Interviewer: The target is a WYL domain-containing protein from Helicobacter.

Its sequence, which may be one domain, is: MLDERENPKDTPKILIKNHHIESPASIEHIFLQLKQASCHYQTIKFTYEEKKREANPYALTHHNGIWYLLAEEKGILKYFTLSKISCLNVLQGFKPSEKIIDAINQSLTAWISQNPILVRLCISNEAREYIFRKNFLIKYKIIEESQRDFIVECHFSYEGEVLNLAKCFLPFIRILSPQSLQEKLERELRDYLNLRDKG

The starting minibinder is: SDEALRKLYRKAQRLVRKAFKRQRRKTGGSKGEIAVEDFLAIGESLFQDYLSYLRSQGYNLSPEEIQQVKRIAYSLRLSAILDIINQ

The two are predicted to dock like this:
């Protein structure tokens, strides 16, 4: 179920609302659960290549058409292909390793861009404490605050850094500018939701 | 500089393959498992190599530029890991 029917009265809002319940929801559901567990540092239990695994997730990343979960178990890291993850359960919280967090944050940044991207993000207040206490944003300026959201302005080294941050905290971060980055995020998510088994 | 990054990427691939092999021999785990210590050490090695290269080319690097050198090196480690897993 990749698309709503071609009915002019069907809006993108209706499509989005339906897909968390009925669409090819097993992939969407797993993605959302892993995103939340990675962002909130919650241990997960799952089946991978017919074996039961229990691991501490740190990040989701997209590379050459494939989504990966980076997770750690007893000092061993592995990038798990999302399409091979099943029977996912989110368990209790774990204390994340600051060394791994730092290495991941720096791994998502490229020096090639000597023209930093000035970005404005709309961040839900629900994620505020978590984002700032875990140093996901450094050297930022708060532009505006409301009861639901706050807007920050900060510099990123390249587009992937911004997109990965937004993906980590879906749906709590929206890219206000550059709008082209928000459009790219939406296309990547739409492509992911439309993904067939490539394995 | 483009050639330098390609050379650094090839080193990243070599180090990652070694680390994957080391972990598999130690624990019998699946392909693509890496000890945290090896993961961190690879990043440091790539960072120091790239930093040394840039200094050898006459660059006086600010603290911010040194941080970007580290980020580039760590990004090459990520790319090498994911490219090798896909092979």

Designer: The structures and outcomes we discuss are computed, so they are plausible predictions that no measurement has confirmed.

Interviewer: The first design changes phenylalanine 39 to tryptophan, in the binder's second helix. What happens?

Designer: Predicted affinity rises sharply, and this becomes the working design. Phenylalanine rests against the target's Leu77. Tryptophan keeps that contact, reaches Ile100 and Ala103 on a target helix, and hydrogen-bonds to Tyr79. Its larger ring and NH donor probably suit this mostly nonpolar patch. The pose also shifts, and binder Gln67 loses its hydrogen bond to target Gln106.

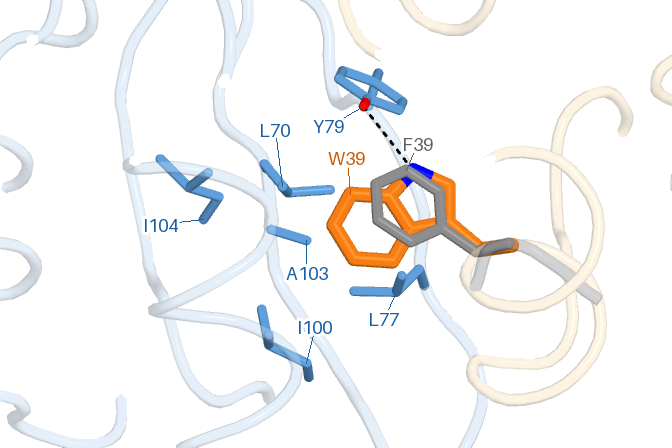
Phenylalanine 39 to tryptophan, with the old side chain gray, the new one orange, and target residues including Leu77, Tyr79, Ile100 and Ala103 blue. Throughout, dashed lines are the polar contacts of just the one model drawn; only those that persist from model to model count as bonds in the text.

Interviewer: What about glutamine 23 to phenylalanine, in the first helix?

Designer: That design ranks far lower. Both side chains lie against target Ile76, but the hydrogen bond from binder Trp39 to target Tyr79 disappears. The rigid ring may disturb the fit beyond its own position.

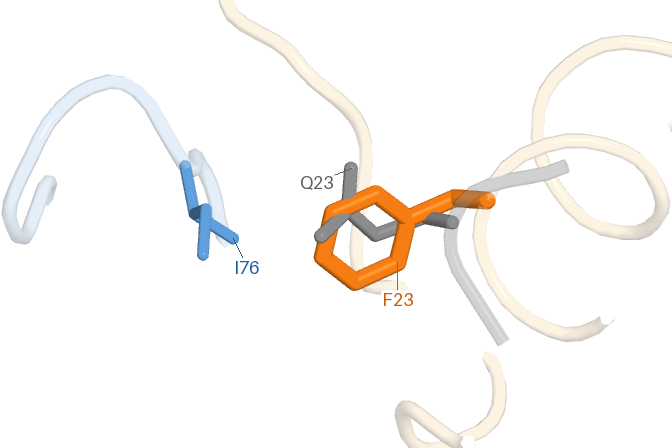
Glutamine 23 to phenylalanine, beside target Ile76.

Interviewer: Suppose we change alanine 35 to proline, in the loop before the second helix, and tryptophan 39 to phenylalanine?

Designer: The modelled interaction gets much weaker. Proline settles against target Ile76, which alanine only grazes, but position 39 loses Ile100, Ala103 and the bond to Tyr79. Given the first design, removing tryptophan is the likely cause, though proline's own effect is unclear.

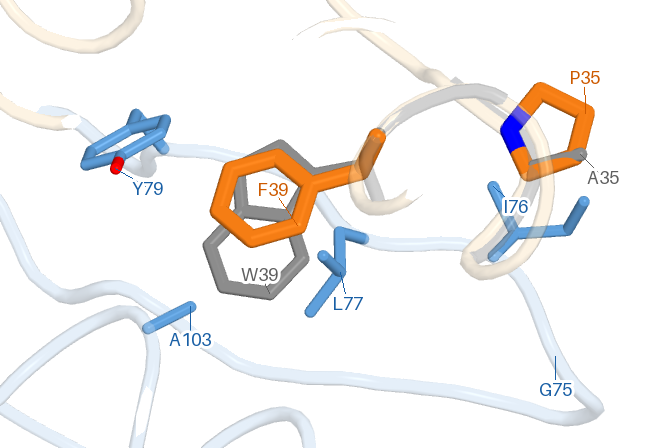
Alanine 35 to proline and tryptophan 39 to phenylalanine, with target Ile76, Leu77, Tyr79 and Ala103.

Interviewer: In that same loop, how does isoleucine 34 to lysine fare?

Designer: Predicted affinity falls steeply. Isoleucine covers target Leu77 while their backbones share a hydrogen bond. The lysine design has no reliable placement, so I can only infer that a flexible, charged side chain supports this pairing poorly.

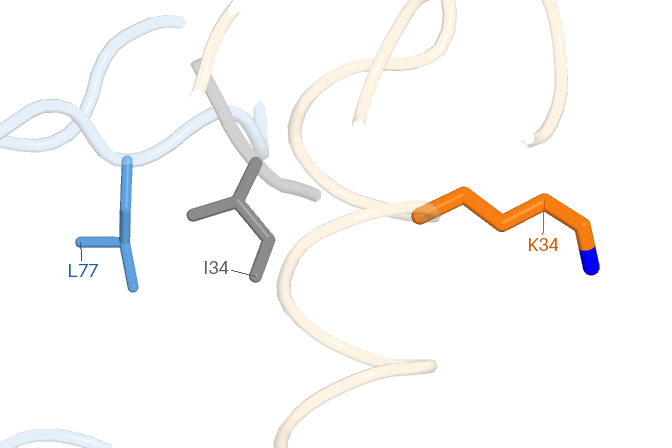
Isoleucine 34 to lysine, overlaid on the earlier pose beside target Leu77.

Interviewer: And glutamate 33 to alanine in the loop, with tyrosine 74 to phenylalanine in the third helix?

Designer: The pair ranks lower. Glu33 forms a salt bridge with target Arg53 and leans on Ile76 and Lys78, whereas alanine just skims that region. Either ring at 74 meets target Ala103, Gln106 and Ser107. That points to the lost glutamate, although neither substitution appears alone.

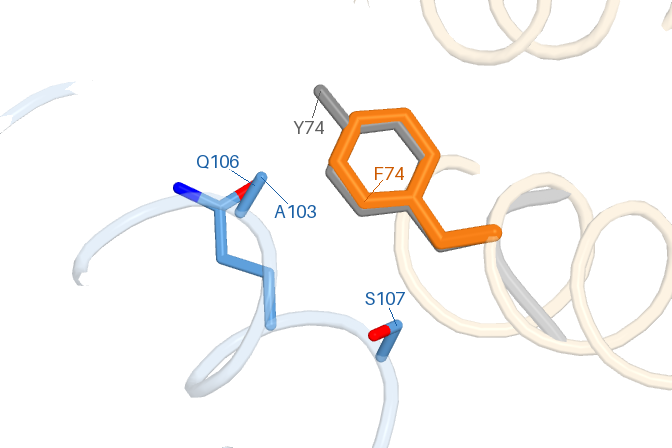
Tyrosine 74 to phenylalanine, with target Ala103, Gln106 and Ser107.

Interviewer: What does isoleucine 34 to glutamate do?

Designer: It makes the modelled interaction far weaker. Again the pose is too uncertain to read. Since both charges fare badly here, the hydrophobic contact with target Leu77 is probably what matters.

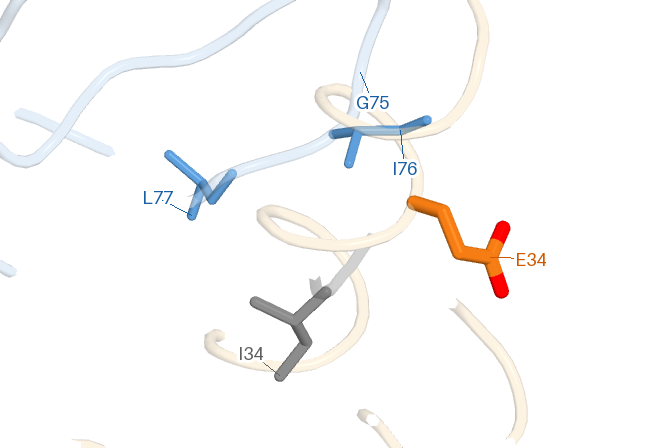
Isoleucine 34 to glutamate, overlaid on the earlier pose with target Gly75, Ile76 and Leu77.

Interviewer: How about isoleucine 72 to alanine and aspartate 83 to glutamate, both in the third helix?

Designer: Predicted affinity is about unchanged, so the working design still carries only Trp39 as a substitution. Neither residue at 72 makes lasting contact with the target. Asp83 hydrogen-bonds to target His63, while the longer glutamate merely brushes it, suggesting that this bond is dispensable.

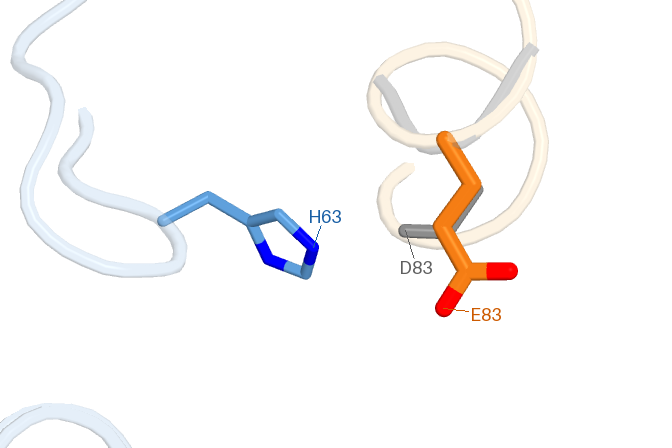
Aspartate 83 to glutamate, beside target His63.

Interviewer: What happens with glutamine 23 to arginine?

Designer: The design ranks lower. Arginine sits against target Ile76 just as glutamine does, so the contacts don't explain it. Both replacements here are bulkier than glutamine, which may hint at limited room.

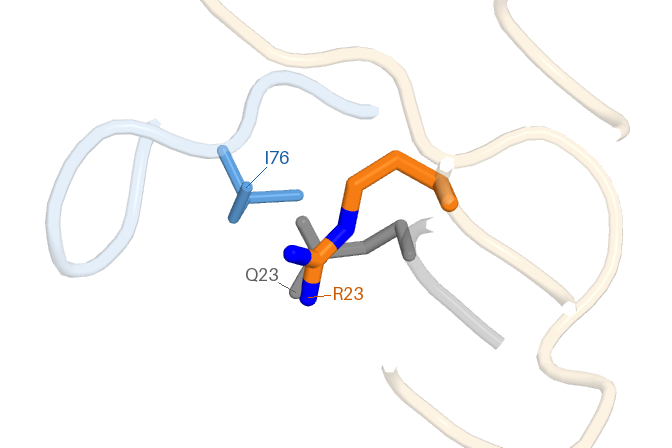
Glutamine 23 to arginine, beside target Ile76.

Interviewer: Take two loop substitutions together, lysine 31 to glutamine and glutamate 33 to glutamine. What follows?

Designer: A large fall in predicted affinity. In the working design, Lys31 has a backbone hydrogen bond to target Lys78, and Glu33 pairs with target Arg53. The new design cannot be placed with confidence. Neutralizing Glu33 would remove the salt bridge, as alanine does, but position 31 could contribute too.

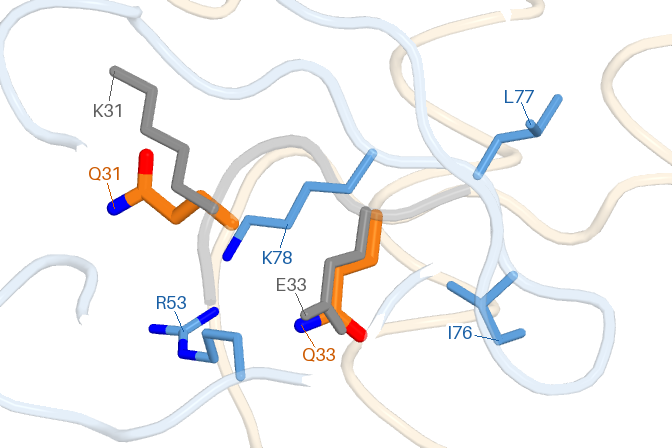
Lysine 31 to glutamine and glutamate 33 to glutamine, with target Arg53, Ile76, Leu77 and Lys78.

Interviewer: And leucine 82 to histidine, toward the end of the third helix?

Designer: The modelled interaction gets weaker. Leucine nestles among the target's His63, Tyr68 and Tyr79. Histidine keeps the first two and hydrogen-bonds to Thr61, but loses Tyr79. Elsewhere, binder Trp39 reaches target Ile104 and binder Tyr74 gains a backbone hydrogen bond to Ser107. These additions apparently don't make up for leucine's nonpolar fit among the rings.

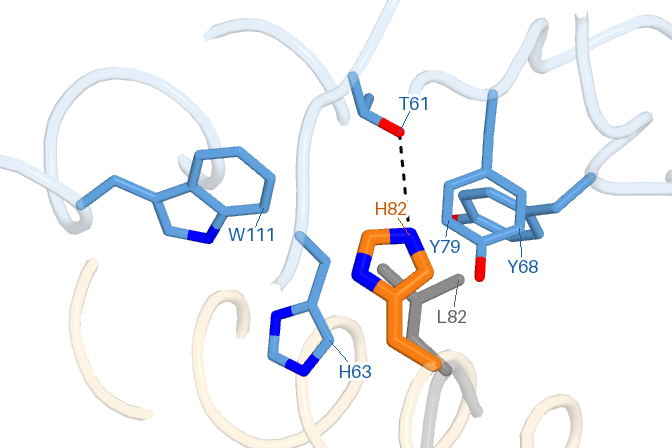
Leucine 82 to histidine, with target Thr61, His63, Tyr68 and Tyr79.

Interviewer: What of leucine 40 to isoleucine in the second helix, with glutamine 68 to asparagine in the third?

Designer: Predicted affinity falls. Position 40 touches target Lys99 either way, and position 68 has no consistent partner, so the contacts offer no explanation. Both new residues favor helices less, which might play a part.

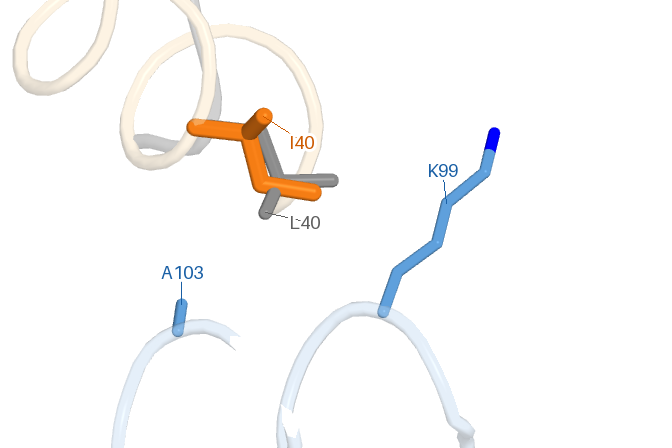
Leucine 40 to isoleucine, with target Lys99 and Ala103.

Interviewer: How about glycine 43 to alanine in the second helix, with isoleucine 72 to valine in the third?

Designer: This ranks higher, and both substitutions join Trp39 in the working design. Neither position steadily touches the target before or after, though binder Gln67 regains its hydrogen bond to target Gln106. Alanine may stabilize the helix better than flexible glycine, but the credit can't be assigned to either substitution.

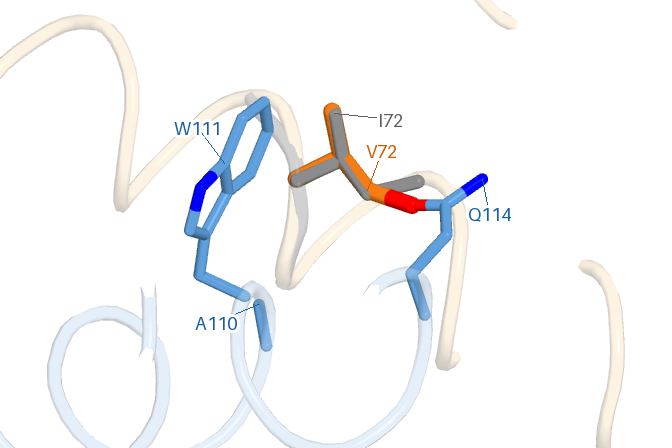
Isoleucine 72 to valine, with target Ala110, Trp111 and Gln114.

Interviewer: Then glutamate 37 to lysine in the second helix, plus serine 79 to glutamine in the third?

Designer: The modelled interaction stays about level, and neither is kept. Position 37 gives up a faint contact with target Gly75, and position 79 trades a glancing touch on His63 for one on Lys139. Both seem peripheral.

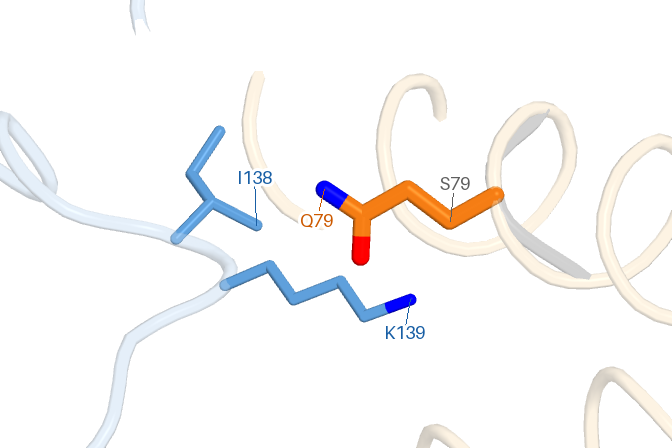
Serine 79 to glutamine, with target Ile138 and Lys139.

Interviewer: What comes of valine 72 to asparagine and serine 75 to threonine, in the third helix?

Designer: The design ranks about the same, so the working design stands. Ser75 only grazes target Ser107, whereas threonine lies against Leu108 and hydrogen-bonds to its backbone. Asn72 also brushes Leu108. The new contacts may only repay the cost of taking polar groups out of water.

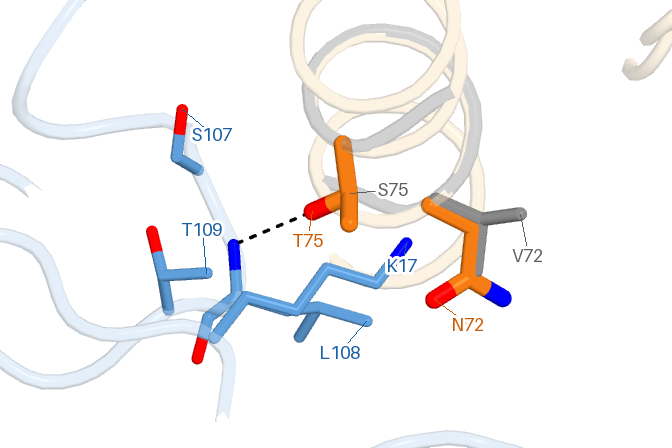
Valine 72 to asparagine and serine 75 to threonine, with target Ser107, Leu108 and Thr109.

Interviewer: And tyrosine 74 to asparagine?

Designer: Predicted affinity hardly moves, and tyrosine stays. Its ring meets target Ala103 and Gln106, while asparagine meets Gln106 and Ser107. Binder Gln67 also loses its bond to Gln106, so neither that bond nor the ring looks essential.

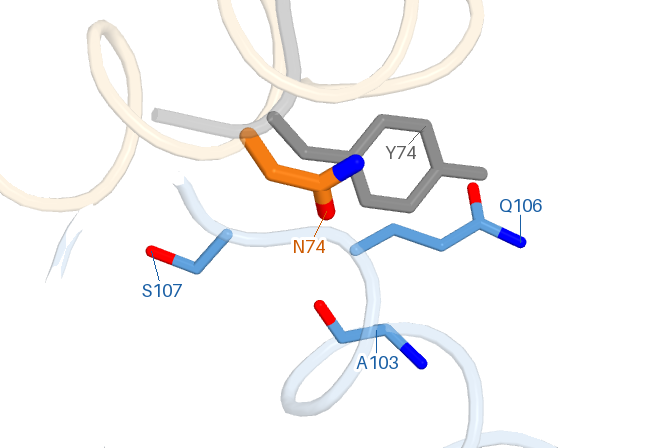
Tyrosine 74 to asparagine, with target Ala103, Gln106 and Ser107.

Interviewer: What about serine 75 to asparagine with leucine 82 to glutamine?

Designer: The modelled interaction becomes much weaker. Asn75 hydrogen-bonds to target Thr109. Gln82 bonds to target His63 and still touches Tyr68, but loses Tyr79, as histidine does. A polar residue at 82 is the likely problem, though Asn75 may share responsibility.

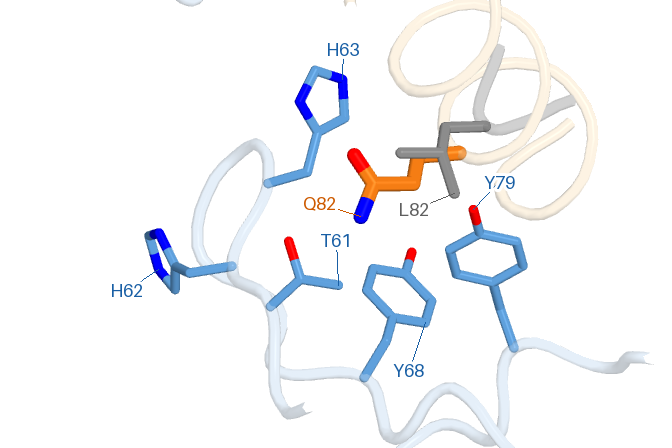
Leucine 82 to glutamine, with target His63, Tyr68 and Tyr79.

Interviewer: Which design comes out best overall?

Designer: The one combining phenylalanine 39 to tryptophan, glycine 43 to alanine and isoleucine 72 to valine. It ranks far higher than the start, and its interface is predicted with confidence.

Its sequence is: SDEALRKLYRKAQRLVRKAFKRQRRKTGGSKGEIAVEDWLAIAESLFQDYLSYLRSQGYNLSPEEIQQVKRVAYSLRLSAILDIINQ

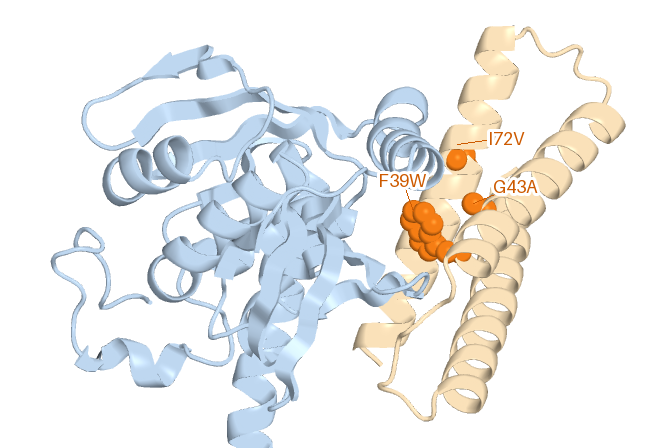
The final complex, with the target pale blue, the binder pale orange, and side chains that differ from the start as orange spheres.

Interviewer: So what does this target want from a binder?

Designer: The predictions favor three anchors. One is tryptophan at binder position 39, which in the final design spans target Leu70, Leu77, Ile100, Ala103 and Ile104 and hydrogen-bonds to Tyr79. Another is the binder's loop and the start of its second helix, where hydrophobic Ile34 and Val36 pair backbones with target Leu77 and Gly75, and acidic Glu33 faces target Arg53. The third is nonpolar Leu82 among target His63, Tyr68 and Tyr79, with binder Leu78, Ile81 and Ile85 also covering Tyr79. Away from direct contact, Ala43 and Val72 are favored as a pair.

They disfavor a charge at binder position 34, phenylalanine or arginine in place of Gln23, and probably a neutral residue at 33 or a polar one at 82. Positions 37, 74, 79 and 83 look more tolerant. In these models, extra hydrogen bonds don't compensate for giving up nonpolar contact with the target's Tyr79.